Antibody variants against the phage tail tube protein GTA-gp10

Target, GTA-gp10: MVNRHRGEICAMLDGREWTLCLTLGALAELEASFGAEDLAVLLRRFSASPLSAGDIIKIVAAGLRGGGNEIAASEVAQMRTEGGVTGFARIVSELLSATFGESKSQLPAVNN

Starting Fv, with heavy (HC) and light (LC) chains each numbered sequentially: VH: QITLKESGPTLVKPTQTLTLTCTFSGFSLSTSIVSVSWIRQPPGKALEWLASIAYNDLNFYNPSLKSRLTVTKDTSKNQVVLTMTNMDPVDTATYYCARIYLVEPTYWGQGTLVTVSS VL: DIQMTQSPSSLSTSVGDRVTITCRASQDIGEYLAWYQQKPGKAPKLLIYDIYSGAVGVASRFSGSGSGTDFTFTISSLQPEDVATYFCQQFDSLPHTFGQGTKLEIK

This is the structural model for those sequences.
Amino acid sequence: MVNRHRGEICAMLDGREWTLCLTLGALAELEASFGAEDLAVLLRRFSASPLSAGDIIKIVAAGLRGGGNEIAASEVAQMRTEGGVTGFARIVSELLSATFGESKSQLPAVNN
Amino acid sequence: QITLKESGPTLVKPTQTLTLTCTFSGFSLSTSIVSVSWIRQPPGKALEWLASIAYNDLNFYNPSLKSRLTVTKDTSKNQVVLTMTNMDPVDTATYYCARIYLVEPTYWGQGTLVTVSS
Amino acid sequence: DIQMTQSPSSLSTSVGDRVTITCRASQDIGEYLAWYQQKPGKAPKLLIYDIYSGAVGVASRFSGSGSGTDFTFTISSLQPEDVATYFCQQFDSLPHTFGQGTKLEIK
Repeated sequence: MVNRHRGEICAMLDGREWTLCLTLGALAELEASFGAEDLAVLLRRFSASPLSAGDIIKIVAAGLRGGGNEIAASEVAQMRTEGGVTGFARIVSELLSATFGESKSQLPAVNN
Repeated sequence: QITLKESGPTLVKPTQTLTLTCTFSGFSLSTSIVSVSWIRQPPGKALEWLASIAYNDLNFYNPSLKSRLTVTKDTSKNQVVLTMTNMDPVDTATYYCARIYLVEPTYWGQGTLVTVSS
Repeated sequence: DIQMTQSPSSLSTSVGDRVTITCRASQDIGEYLAWYQQKPGKAPKLLIYDIYSGAVGVASRFSGSGSGTDFTFTISSLQPEDVATYFCQQFDSLPHTFGQGTKLEIK
């Protein structure tokens, strides 16, 4: 069971269930990989333009390492998921939403 | 499935302000890592990116047009609104809204032709 | 702004022929290049992303190649339904910019 409050998500890769999380360490890795000076710059990068397949691999790898797995980006590049590249895109979307999505409002949602 | 549709006036006079609405379904701008972009195409010419608005309320504008553009969203209505001031005949184009999401999926509205003339 | 210069501006060829279209970026854009197909009165359709990769559901006759600033789009065997205008687009930096397009017709 994953904890969305900690930014954890679950994904099926190579027929196995994995926990992914963009921990502070994982975010620091991504800042370095994307040449971002800080988290705000990283978020702008992810929001401004489509991500390449190479970008997706970096994000998934950082998430897997943050989720407690010892894995290299080259190994992630060889993994498979349902839907192929679309499936990986979905995993990244969930991971970034869990990490950068606003927490539920400080006030209750009006109608959701 | 995922759809987008542009709506607004098809004829605008010079100096007027254009307001276009993109109504979409099949996704949310409140929690998904997506953005909605406005892109135009003058007849017979290249596409030109105008503006984008992301799920996290970040707005991005083409620097050459930034002073004339405003993009806003209403997530409860699944709408994104583009406002473009001081319209000129050179702004005559088909205006598209599109969902930009990671490398793969591009979903575009059908487009709306806006003619700017006296 | 990154300028995308596309050539040729138009091309007329026969069904079954190999079609080659080129695109040049005014600076290195890494892997951040896409190719689109646009038919009259329709919105663009993504064919190729990341220079090489065919989008889901796109025919294998469409391919891309190149690096840095010079890129090529190829249709290995032209089909009647391929009559359209084709654009390159960079997504390395804002503003995202497009080539002027290549209008492809069948003789």

All structures and binding changes described here are computational predictions, not experimental observations.

Trial 1, HC Tyr55Trp, was predicted to improve binding. In CDR-H2, the tyrosine had only grazed the target, whereas tryptophan rested against target Leu43 and Ser47. The larger ring probably filled this site better, outweighing the loss of a backbone hydrogen bond from HC Thr31 to target Ser97. This variant became the reference, the design on which further mutations were made and judged.

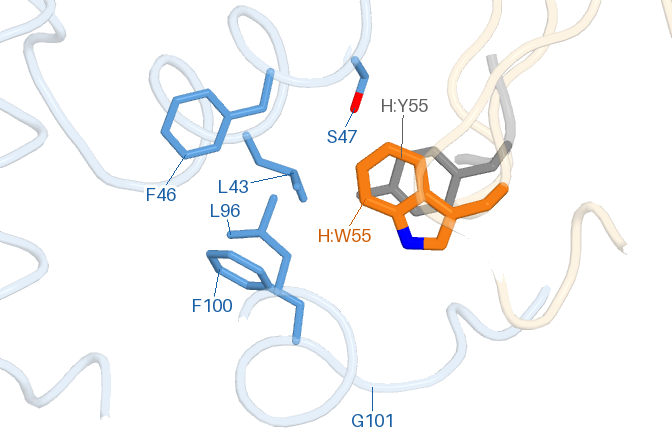
HC Tyr55Trp near target Leu43, Ser47 and Leu96, with the old side chain gray, the new one orange and target residues blue. In every panel, a dashed line is a polar contact in that particular model; some don't hold up in repeat predictions, and the text doesn't count them.

Trial 2 combined HC Ile33Gly, HC Leu58Glu and LC Ala55Tyr, and predicted affinity rose. HC Glu58 formed a salt bridge with target Arg44. Glycine gave up the isoleucine's hold on target Ser93 and Leu96, but neighboring HC Ser32 took over that helix. LC residue 55 made no lasting contact before or after. This trial alone could not apportion credit, and all three mutations entered the reference.

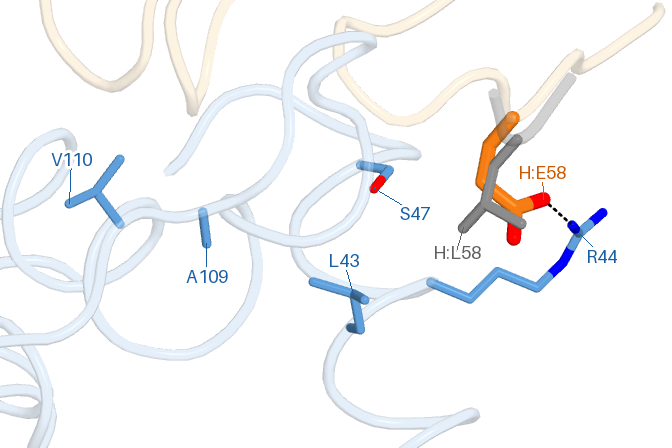
HC Leu58Glu beside target Arg44 and Ser47.

Trial 3, HC Ser32Met in CDR-H1, ranked lower. Methionine kept the serine's contacts and also reached target Phe100, but CDR-H3 contacts were rearranged, with HC Val103 leaving target Ile56. The added bulk may have disturbed the fit elsewhere.

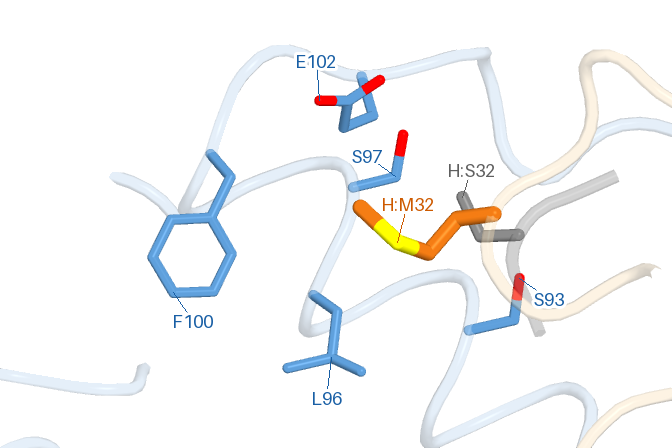
HC Ser32Met with target Ser93, Leu96, Ser97 and Phe100.

Trial 4 introduced HC Val103Ser, LC Tyr52Trp and LC His96Val, and the modelled interaction got much weaker. HC residue 103 lost target Val85, which the new tryptophan picked up, and LC Val96 could not replace the histidine's hydrogen bond to target Ser49. Either loss could have contributed.

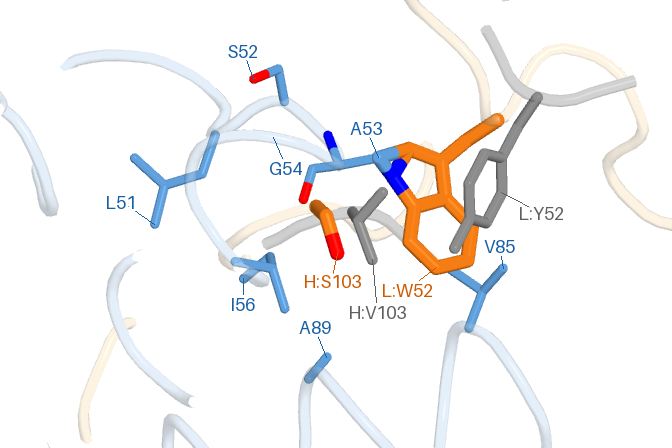
HC Val103Ser and LC Tyr52Trp around target Ala53, Ile56 and Val85.

Trial 5, HC Glu58Leu, was computed to be favorable and gave the new reference. The restored leucine lay against target Arg44 in place of the salt bridge. Surface ion pairs often barely repay the cost of shedding water, which may explain the preference. By inference, the gain in trial 2 came from one or both of its other mutations.

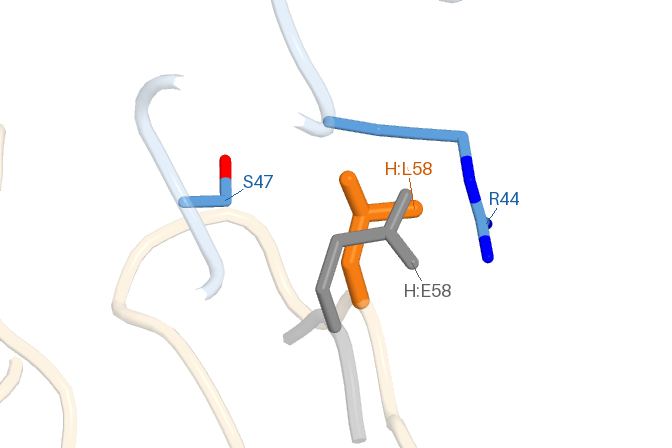
HC Glu58Leu next to target Arg44 and Ser47.

With HC Ser32Leu, LC Glu31Leu and LC Tyr32Ser in trial 6, predicted affinity fell sharply. CDR-L1 lost its hydrogen bonds from LC Glu31 to target Ser52 and from LC Tyr32 to target Asp55. HC Leu32 kept the backbone bond to target Ser93 but covered less of that helix, and the binder shifted. Removing a negative charge near target Asp55 apparently did not compensate.

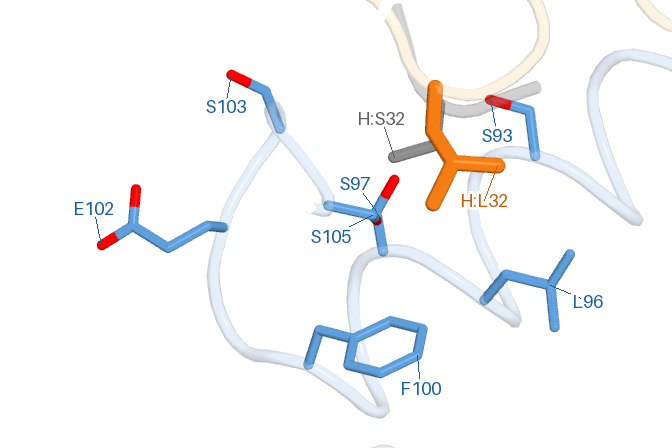
HC Ser32Leu alongside target Ser93, Leu96 and Ser97.

Trial 7, HC Phe60Arg, was predicted to impair binding severely. The CDR-H2 ring had covered target Arg44, Ser47 and Ala48. The variant could not be placed reliably on the target, so repulsion between the two arginines remained only a plausible explanation.

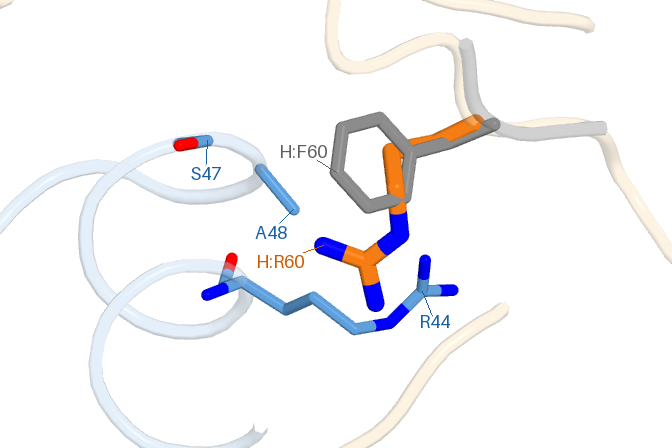
HC Phe60Arg laid onto the earlier design's pose, near target Arg44, Ser47 and Ala48.

Trial 8, comprising HC Phe60Met, HC Glu104Trp and LC Asp50Ser, ranked far lower. Methionine retained target Arg44 and Ala48 but missed Ser47. Tryptophan lost the glutamate's hydrogen bond to target Thr86, and serine lost the aspartate's bond to the backbone of target Ala53. The cost could not be assigned to any one loop.

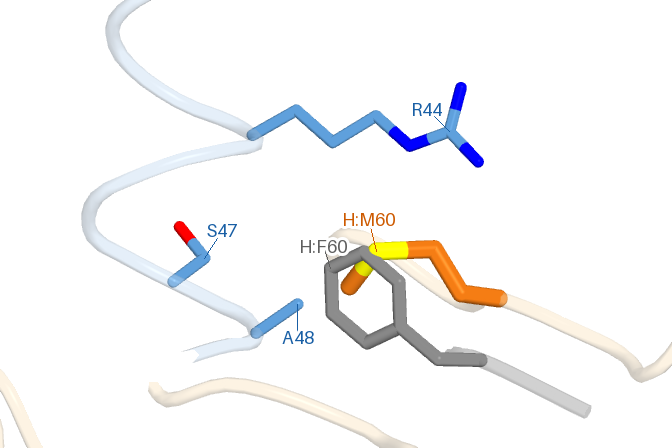
HC Phe60Met with target Arg44, Ser47 and Ala48.

In trial 9, HC Asn56Lys, HC Ile100Thr and HC Tyr101Ser were computed to be strongly unfavorable together. Lysine traded a hydrogen bond to target Ser47 for one to the backbone of target Phe100, while threonine preserved contact with target Pro50. Serine, presumably too short, gave up the tyrosine's packing against target Ala89 and Ser93.

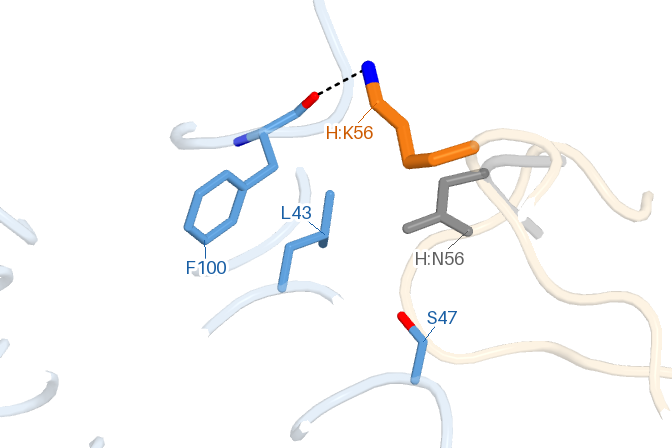
HC Asn56Lys among target Leu43, Ser47 and Phe100.

Trial 10 tested HC Phe60Gln, and the modelled interaction got weaker. Glutamine still met target Arg44 but no longer Ser47 or Ala48. Together with the arginine and methionine variants, this suggested that a broad aromatic face spanned the patch best.

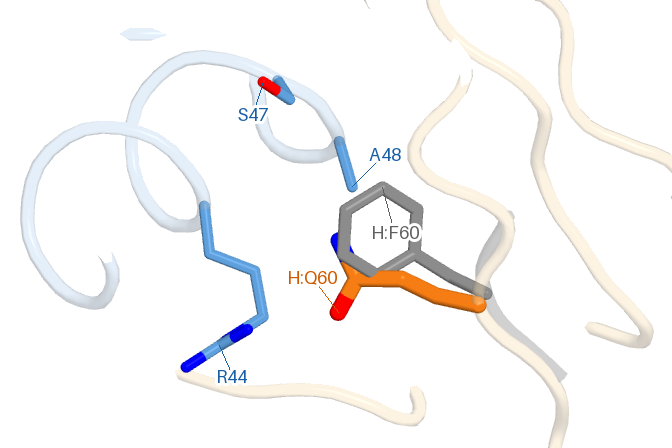
HC Phe60Gln beside target Arg44, Ser47 and Ala48.

Trial 11 brought together HC Ser32Val, HC Leu58Glu and HC Tyr101Asp, and predicted affinity fell steeply. Valine kept most of the serine's contacts, and glutamate restored the salt bridge to target Arg44, an arrangement already ranked below leucine. Aspartate made no stable contact, so losing the tyrosine against target Ala89 and Ser93 probably added to the cost.

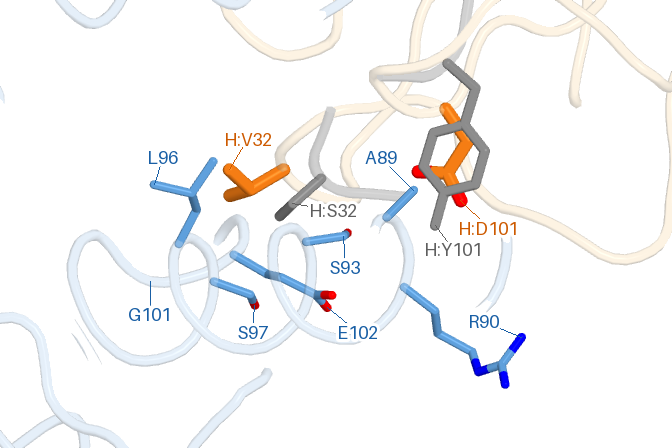
HC Ser32Val and HC Tyr101Asp near target Ala89, Ser93, Leu96 and Ser97.

Trial 12, HC Trp55Leu, ranked far lower. Tryptophan had bridged target Leu43, Ser47 and Leu96, whereas leucine held none of them. The binder moved, and HC Asn56 lost its hydrogen bond to target Ser47. As with tyrosine, the smaller side chain seemed to lack the necessary reach.

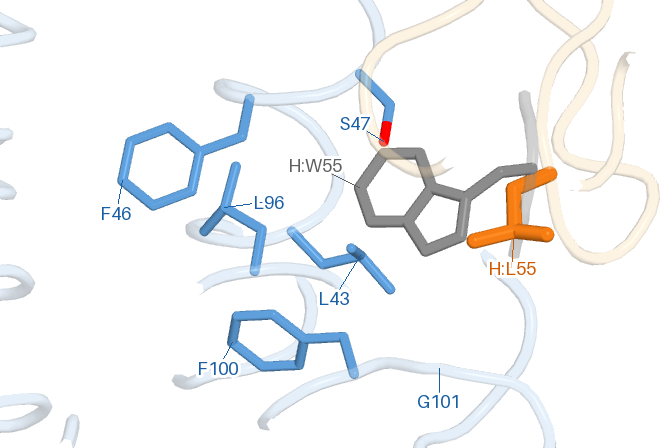
HC Trp55Leu with target Leu43, Ser47 and Leu96.

Trial 13, HC Ser32Glu, was predicted to impair binding. The backbone hydrogen bond to target Ser93 survived, but packing against that residue did not, and HC Trp55 exchanged target Leu43 for Phe46. As with methionine, a larger side chain may have unsettled nearby loops.

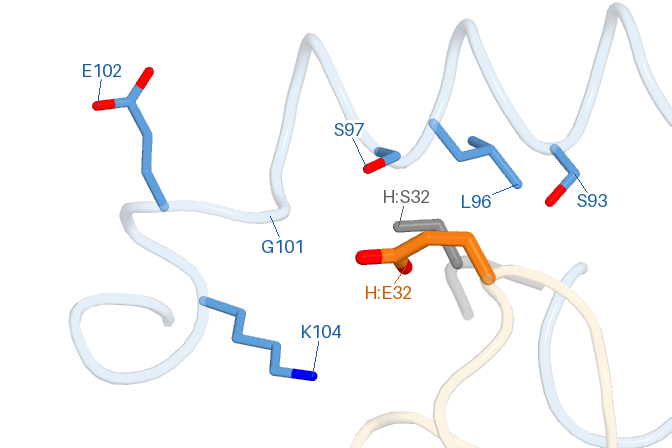
HC Ser32Glu next to target Ser93, Leu96 and Ser97.

In trial 14, HC Thr106Asp was computed to be highly unfavorable. This CDR-H3 threonine had merely brushed target Pro50, and aspartate made no persistent contact. The binder shifted and CDR-H2 lost contacts with target Leu43 and Ser47, but the local contacts did not explain why.

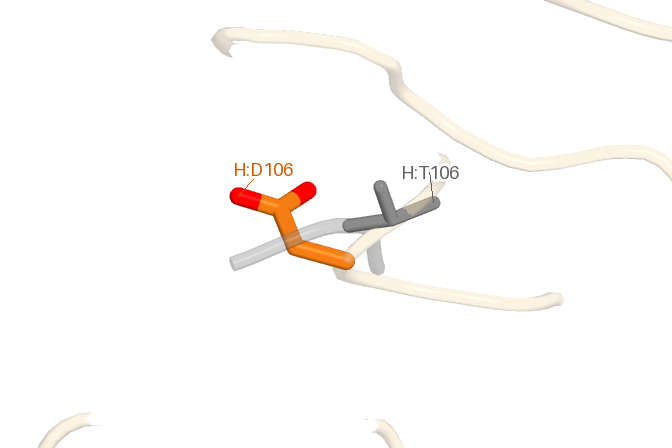
HC Thr106Asp, with the old binder laid onto the new pose and no target residue close enough to draw.

Trial 15 joined HC Tyr101Val, HC Val103Ser and HC Glu104Trp, and the modelled interaction became far weaker. The original CDR-H3 residues had gripped target Ile56, Val85, Thr86, Ala89 and Ser93. Their replacements only skimmed the surface, the hydrogen bond to target Thr86 disappeared, and the pose changed.

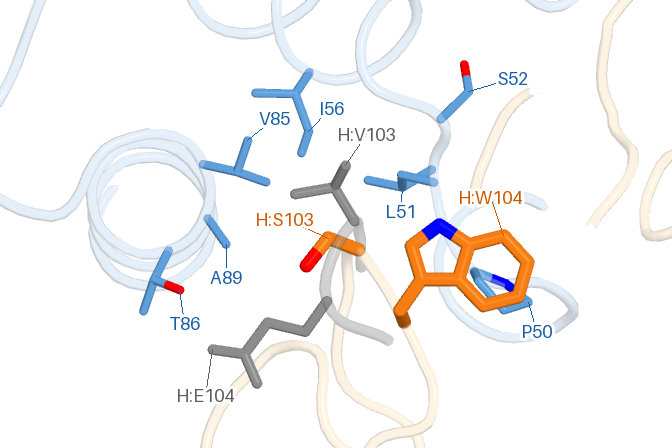
HC Val103Ser and HC Glu104Trp around target Ile56, Val85, Thr86 and Ala89.

The best design was the reference from trial 5, which ranked far higher than the start. It carried HC Ile33Gly, HC Tyr55Trp and LC Ala55Tyr.

Final Fv: VH: QITLKESGPTLVKPTQTLTLTCTFSGFSLSTSGVSVSWIRQPPGKALEWLASIAWNDLNFYNPSLKSRLTVTKDTSKNQVVLTMTNMDPVDTATYYCARIYLVEPTYWGQGTLVTVSS VL: DIQMTQSPSSLSTSVGDRVTITCRASQDIGEYLAWYQQKPGKAPKLLIYDIYSGYVGVASRFSGSGSGTDFTFTISSLQPEDVATYFCQQFDSLPHTFGQGTKLEIK

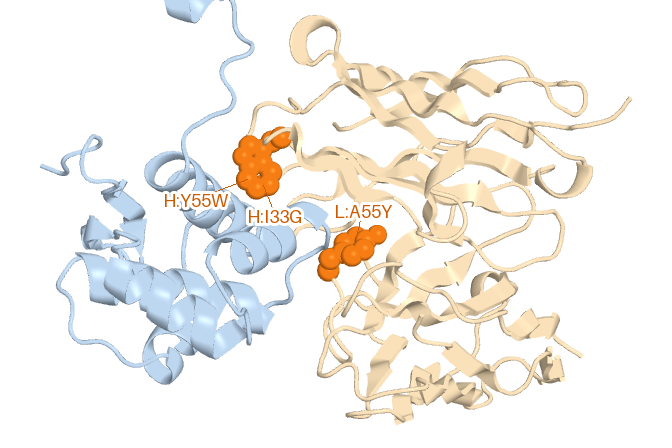
The whole final complex, with the target pale blue, the binder pale orange and side chains that differ from the start as orange spheres.

Overall, the predictions favored large nonpolar side chains in CDR-H2: HC Trp55 across target Leu43, Ser47 and Leu96, HC Leu58 against target Arg44, and HC Phe60 over target Arg44, Ser47 and Ala48. Single mutations also supported a small serine at HC 32, against the helix bearing target Ser93, and threonine over aspartate at HC 106.

Combined mutations pointed, less certainly, to aromatic HC Tyr101 on target Ala89 and Ser93, and to nonpolar HC Val103 on target Ile56 and Val85. They likewise favored keeping the hydrogen bonds of HC Asn56 and Glu104, and of LC Glu31, Tyr32, Asp50 and His96 along the target stretch from Ser49 to Asp55. The changes to avoid were shrinking the interface aromatics, enlarging HC 32, and placing charge at HC 58, 60 or 106, even where a salt bridge could form.